# Fitting a nanobody to a DUF3006 protein

An acidic surface is awkward to bind: its carboxylates give up water reluctantly unless offered hydrogen bonds in return. This site, on a DUF3006 domain-containing protein from Bacillaceae, mixes such groups with hydrophobic side chains across helix, strands and loops.

Target sequence: MIKLNVTTHSGDDDIIEVEAYDAKELEDKRNNNELESIAIGDNVYSRIDLKNIKRIREELEQLNEN

Starting nanobody (VHH): EVQLLESGGGLVQPGGSLRLSCAASGRTFSIFVTGWFRQAPGKGREFVATIFSSSGSPYYGDSVKGRFTISRDNSKNTAYLQMNSLRAEDTAVYYCAAATYLPTRLREADQYNYWGQGTQVTVSS

Co-folded model of the target and the binder:
Amino acid sequence: MIKLNVTTHSGDDDIIEVEAYDAKELEDKRNNNELESIAIGDNVYSRIDLKNIKRIREELEQLNEN
Amino acid sequence: EVQLLESGGGLVQPGGSLRLSCAASGRTFSIFVTGWFRQAPGKGREFVATIFSSSGSPYYGDSVKGRFTISRDNSKNTAYLQMNSLRAEDTAVYYCAAATYLPTRLREADQYNYWGQGTQVTVSS
Repeated sequence: MIKLNVTTHSGDDDIIEVEAYDAKELEDKRNNNELESIAIGDNVYSRIDLKNIKRIREELEQLNEN
Repeated sequence: EVQLLESGGGLVQPGGSLRLSCAASGRTFSIFVTGWFRQAPGKGREFVATIFSSSGSPYYGDSVKGRFTISRDNSKNTAYLQMNSLRAEDTAVYYCAAATYLPTRLREADQYNYWGQGTQVTVSS
């Protein structure tokens, strides 16, 4: 699973898990003024309220046992 | 608000090839992914492949990886499934499906909110 941080101008700061992140797809949808809303996973956002949609990279935790 | 129409199914011998088409109409700008599921007699729907509308990034089910290729033509709002090296176990009704949101689990049928009527693919000698 990939974690997305979705923020809005109105103050949302959400973490959403999805199987695939596609920056080009999200960019095109957010720029399409025929859409009033954009749904990401189980969350629905006003398109013009969207601020940032960023992939969160988590570092793999190394096992320190040996 | 989205309609999907499959075509290209038929009867083919083992080892043969077919290309399925899925033409989308209506609010096609709202589609995030278009993909294919299949249902053999007495079985549930199995994920085959899906593709993102803008990026064209494809995703495949394990049973078809390396044999099937999903693609799309954005000018025609059409997704294609090229099926090569067909086997008897590929026999099924193939359904085109689309999601108008970014799915949490893109390999799961319940994540797709628009469906075609299905096209029969039969692999038999």

All structures, and all verdicts on binding, are computed rather than measured. Numbering is sequential along each chain, not by an antibody scheme. Mutations are always in the binder, and each variant is compared with its parent, the best design so far.

## Ser53Asn, Ser54Thr and Thr104Pro

Can this variant out-bind the starting design? Yes, it is predicted to, and it becomes the parent.

In CDR2, positions 53 and 54 keep their backbone hydrogen bonds to target Glu25. Thr54 preserves serine's bond to target Asp28 and adds another to Glu25, though it stops packing against Lys24. In CDR3, Pro104 retains the backbone bond to target Glu19 and now rests on Gly41. Extra bonding and a stiffer loop may both help.

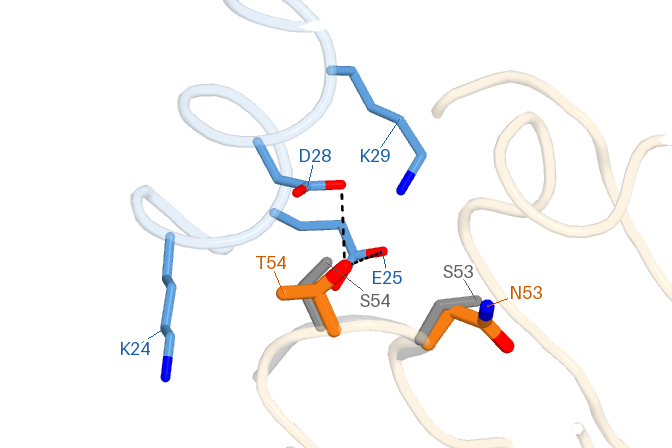
Ser54Thr and Ser53Asn beside target Lys24, Glu25, Asp28 and Lys29, with old side chains gray, new ones orange and target residues blue. Throughout, dashed lines are the polar contacts of just the one model drawn; the text goes by what most predictions agree on, which may be fewer bonds.

## Ser30Arg

Is the Ser30Arg variant a stronger binder than its parent, or a weaker one? A weaker one, by prediction.

This CDR1 serine only grazes target Lys29 and Leu35. Arginine packs against Leu35 but finds no salt bridge, so its charge may be a liability beside a leucine and a lysine.

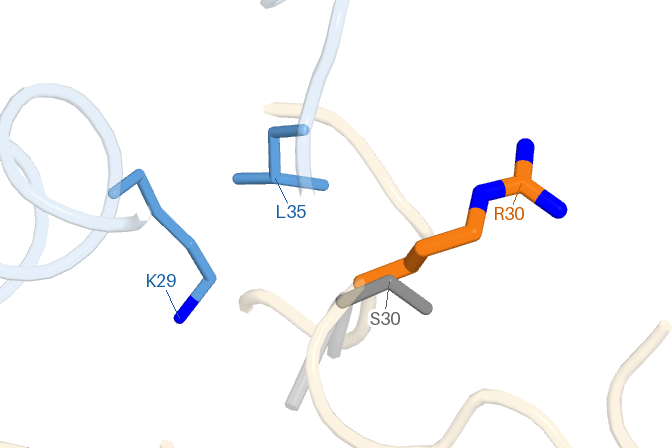
Ser30Arg near target Lys29 and Leu35.

## Phe52Thr

Is binding gained or reduced with Phe52Thr? Greatly reduced, in the model.

The CDR2 ring lies against target Ala20, Asp22 and Glu25. With threonine, no reliable complex emerges, probably because a small side chain cannot cover that surface.

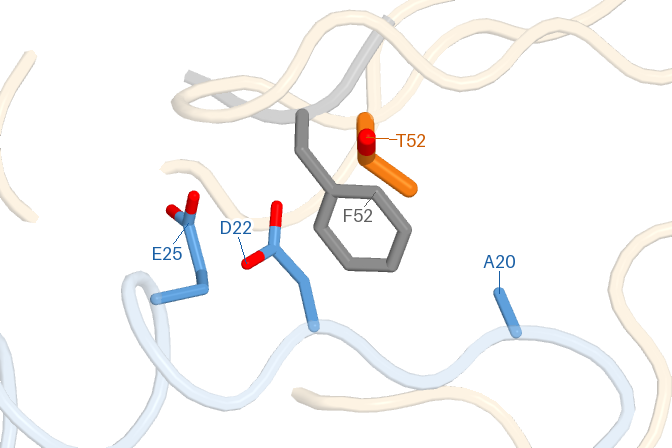
Phe52Thr beside target Ala20, Asp22 and Glu25.

## Ser30Asn, Tyr59Gly and Pro104Leu

True or false: with these mutations, the nanobody no longer binds as well as its parent. True; it is predicted to bind less well.

Asn30 stays peripheral, and Leu104 keeps proline's contacts with target Glu19 and Gly41. Gly59 gives up tyrosine's packing on target Ala20, a plausible but unisolated cause.

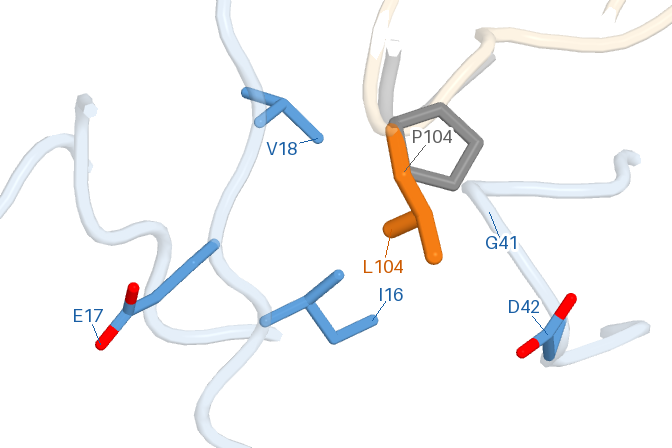
Pro104Leu near target Glu17, Val18, Gly41 and Asp42.

## Ser57Asn and Leu106Tyr

Should this pair go into affinity maturation? Yes; it is predicted to boost binding, and both mutations join the parent.

Asn57 maintains serine's hydrogen bond to target Asp22. Tyr106 keeps leucine's backbone bond to target Glu19 and packing on Ala20, and also lies against Glu19. That broader coverage may explain the gain, though asparagine could contribute.

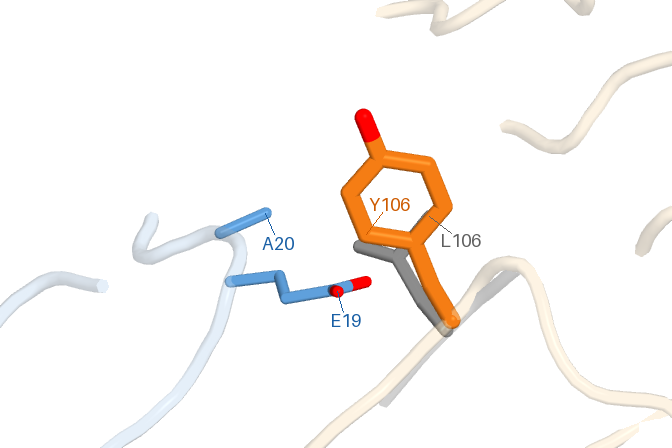
Leu106Tyr beside target Glu19 and Ala20.

## Phe32Gln

Could Phe32Gln weaken the interaction? Yes, the prediction is a severe weakening.

Phe32, in CDR1, packs against Leu26 and Lys29 of the target helix. Glutamine yields no trustworthy pose, suggesting that a flexible amide cannot replace this hydrophobic contact.

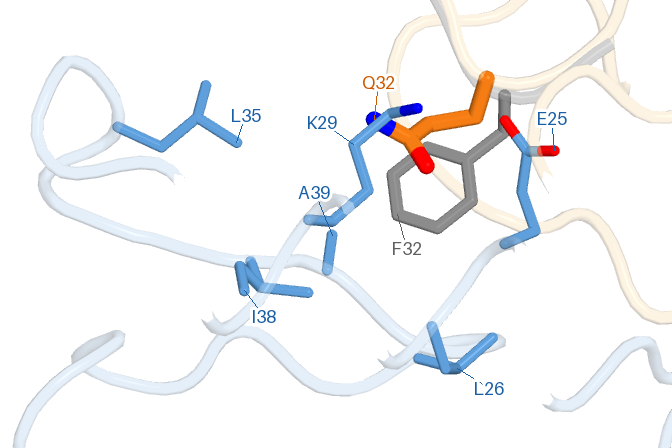
Phe32Gln, laid onto the parent's pose, near target Leu26, Lys29 and Ile38.

## Phe52Arg, Arg105Tyr and Tyr106Arg

Can this variant out-bind its parent? No, it is predicted to fall far short.

No dependable pose remains. Arginine might seem suited to an acidic site, but here it replaces two rings that pack around target Ala20, while Arg105, which lay against target Glu19, is also removed. The three effects cannot be separated.

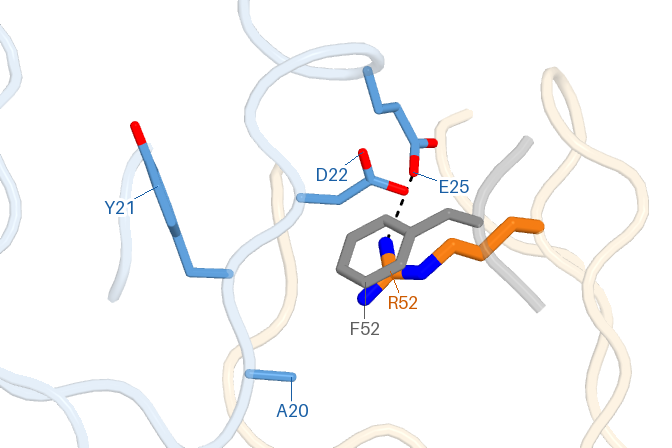
Phe52Arg beside target Ala20, Tyr21, Asp22 and Glu25.

## Phe32Trp and Tyr106Asp

Do these mutations make a stronger binder or a weaker one? The model says weaker.

Trp32 keeps the contacts with target Leu26 and Lys29 and adds Glu25 and Ile38. Asp106, however, loses tyrosine's contacts and sets a negative charge beside target Glu19. Repulsion is a likely cause, leaving tryptophan's own effect unknown.

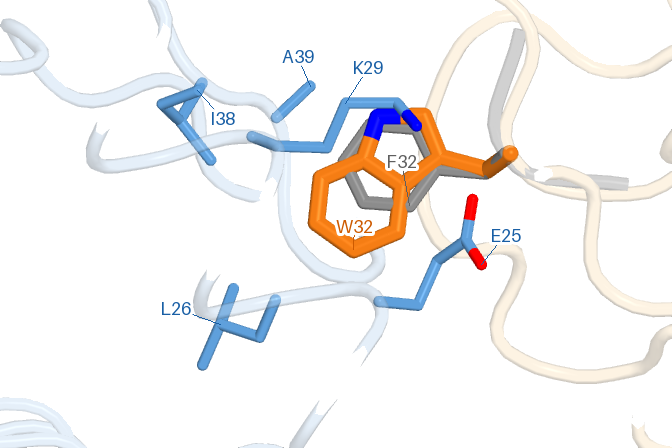
Phe32Trp among target Glu25, Leu26, Lys29, Ile38 and Ala39.

## Phe52Tyr

Is binding gained or reduced with Phe52Tyr? Sharply reduced, according to the prediction.

The ring still meets target Ala20 but no longer packs on Asp22 or Glu25. One added hydroxyl seems enough to spoil a close fit, so aromatic character alone does not suffice.

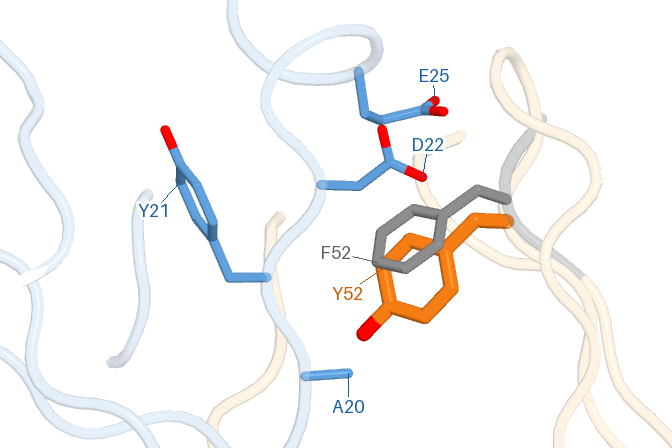
Phe52Tyr beside target Ala20, Tyr21, Asp22 and Glu25.

## Ile31Val, Thr54Ile and Pro103Asn

True or false: this variant no longer binds as well as its parent. True; predicted binding is far poorer.

The complex cannot be modelled with confidence. Ile31 bonded to target Lys29 through its backbone, and Pro103 only brushed target Val18, though both may shape their loops. Ile54 lacks threonine's hydroxyl for target Glu25 and Asp28, making it one suspect.

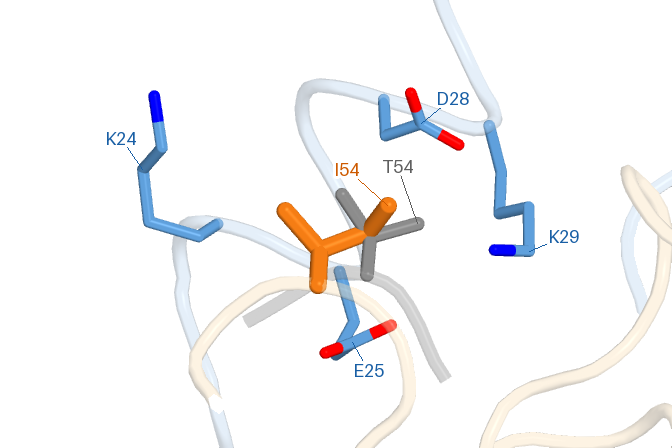
Thr54Ile beside target Lys24, Glu25, Asp28 and Lys29.

## Arg27Tyr, Phe29Ile and Asn57Arg

Should these mutations go into affinity maturation? No; they are expected to undermine binding.

Tyr27 goes further than the marginal arginine, bonding to the backbone of target Glu34 and packing on Leu35. Ile29 touches both, as phenylalanine did. Arg57 loses the hydrogen bond to target Asp22, which may outweigh those additions.

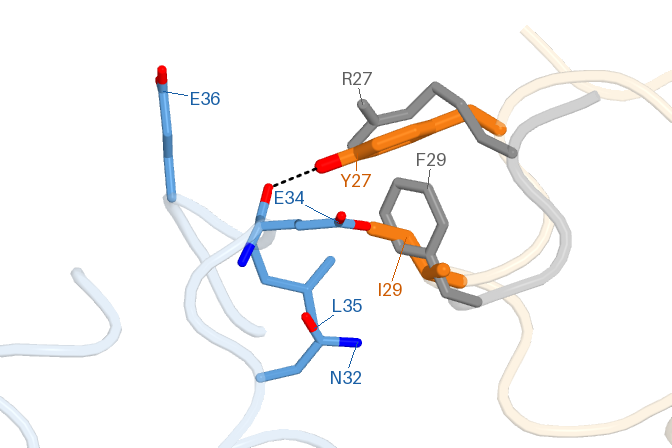
Phe29Ile and Arg27Tyr near target Asn32, Glu34 and Leu35.

## Ile31Asp and Tyr106His

Could this pair weaken the interaction? Yes, drastically in the model.

No credible pose is found. Asp31 replaces a hydrophobic side chain with an acid near an already acidic site, while His106 offers target Glu19 and Ala20 a smaller, more polar ring. Either could be responsible.

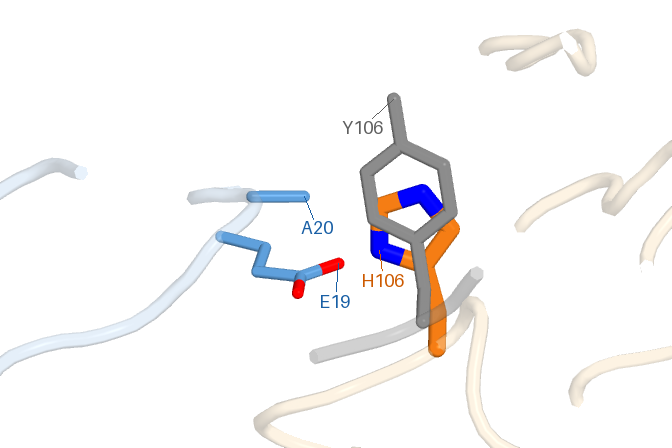
Tyr106His beside target Glu19 and Ala20.

## Pro104Asp and Arg105Pro

Can this variant out-bind its parent? No, its predicted binding is much weaker.

The parent holds target Glu19 through Pro104's backbone and Arg105's packing; the variant has no reliable pose. Adding an acid and removing a base probably disfavors this acidic stretch, and the relocated proline may distort CDR3.

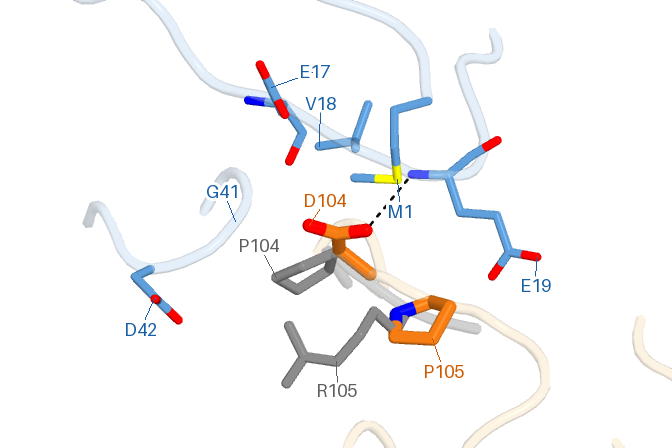
Pro104Asp and Arg105Pro near target Glu17, Glu19, Gly41 and Asp42.

## Val33Leu

Is the Val33Leu variant a stronger binder or a weaker one? A stronger one, by prediction, and it becomes the parent.

Neither side chain at this CDR1 position touches the target steadily, yet binder Thr54 gains a hydrogen bond to target Lys29. Leucine may adjust the loops from within, though the contacts do not show how.

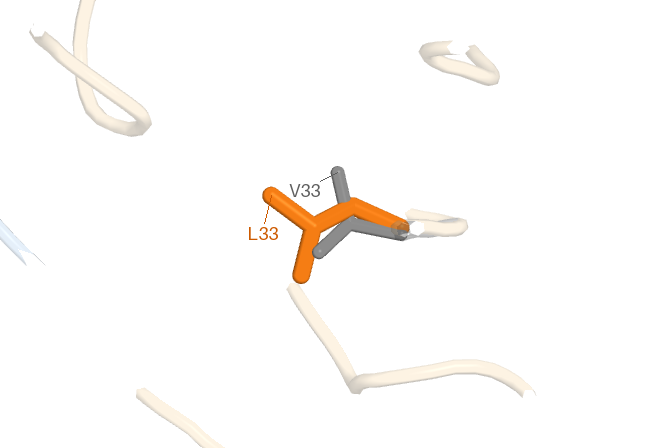
Val33Leu, with no target residue close enough to be drawn.

## Thr54Pro and Tyr101Ser

Is binding gained or reduced with this pair? The model has it heavily reduced.

Ser101 still meets target Ala39, as tyrosine did. Pro54, lacking both a hydroxyl and a backbone NH, loses every hydrogen bond to target Glu25, Asp28 and Lys29, and binder Asn53 also releases Glu25. This lost network is the likelier cause.

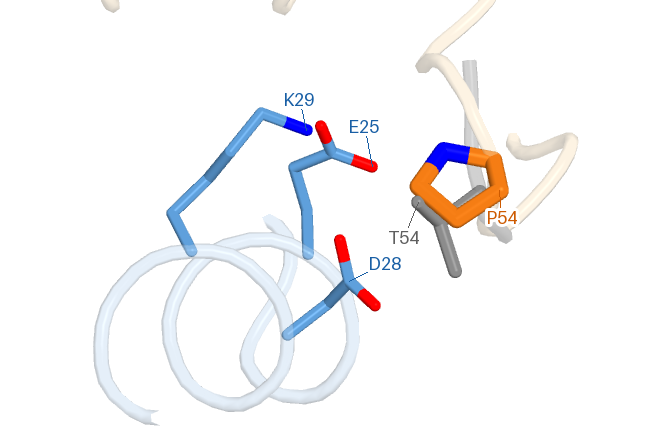
Thr54Pro beside target Glu25, Asp28 and Lys29.

## Pro104Gly and Tyr106Phe

True or false: this variant no longer binds as well as its parent. True; its computed binding is weaker.

Phe106 reproduces tyrosine's contacts. Gly104 keeps the backbone bond to target Glu19 but leaves Gly41, and binder Phe52 loses a contact with target Tyr21. A looser CDR3 may be to blame, although the missing hydroxyl could matter too.

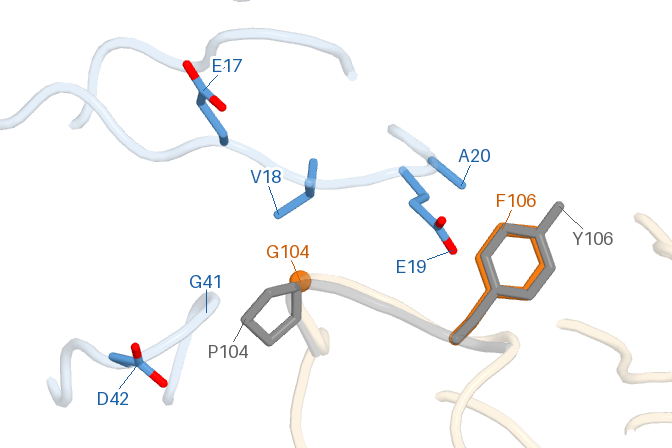
Pro104Gly and Tyr106Phe near target Glu19, Ala20 and Gly41.

## Phe29Ser, Thr54Ser and Tyr106Leu

Should these mutations go into affinity maturation? No; they are predicted to undermine binding badly.

Ser29 trades packing on target Glu34 and Leu35 for a hydrogen bond to Asn32. Ser54 loses the bond to target Lys29 and one to Glu25, while Leu106 retains only its backbone bond to target Glu19. These losses probably add up.

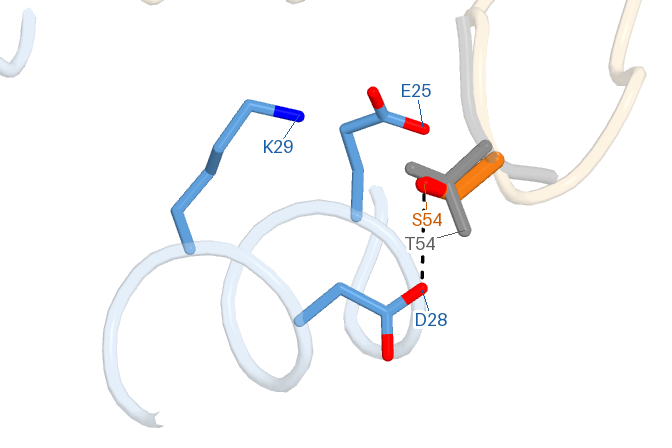
Thr54Ser beside target Glu25, Asp28 and Lys29.

## Leu102Thr

Could Leu102Thr weaken the interaction? Yes, the expected loss is large.

Threonine preserves this CDR3 residue's backbone bonds to target Ala39 and Gly41 and still touches Val18, but no longer reaches Ile40. Backbone pairing apparently cannot compensate for a shorter, more polar side chain in this hydrophobic patch.

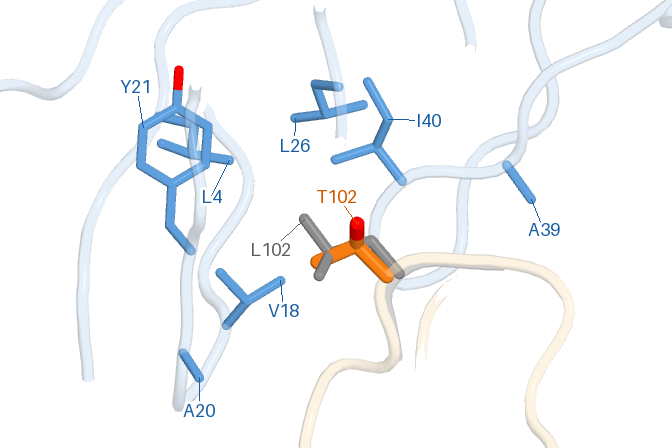
Leu102Thr among target Val18, Leu26, Ala39 and Ile40.

## What this target wants

The best design carries Val33Leu, Ser53Asn, Ser54Thr, Ser57Asn, Thr104Pro and Leu106Tyr. It has a confidently modelled interface and is predicted to bind far better than the starting nanobody.

Final sequence: EVQLLESGGGLVQPGGSLRLSCAASGRTFSIFLTGWFRQAPGKGREFVATIFNTSGNPYYGDSVKGRFTISRDNSKNTAYLQMNSLRAEDTAVYYCAAATYLPPRYREADQYNYWGQGTQVTVSS

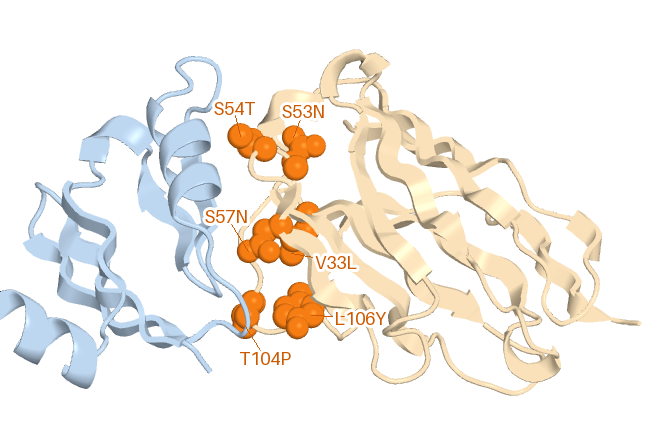
The final complex, with the target pale blue, the binder pale orange and mutated side chains as orange spheres.

Single mutations give the firmest guidance. The predictions favor three hydrophobic anchors on the binder: Phe32 against target Leu26 and Lys29, Phe52 across target Ala20 to Glu25, and Leu102 on target Val18 and Ile40. They also favor leucine at 33, away from direct contact.

Less certainly, they favor compact hydrogen-bonding side chains in CDR2, with Thr54 for target Glu25, Asp28 and Lys29, and Asn57 for target Asp22. In CDR3, they favor Pro104 and Tyr106, whose backbones bond to target Glu19, where binder Arg107 also forms a salt bridge.

They argue against smaller or more polar anchors, even tyrosine at 52, and against proline at 54, acids near target Glu19, and arginines added merely because the target is acidic.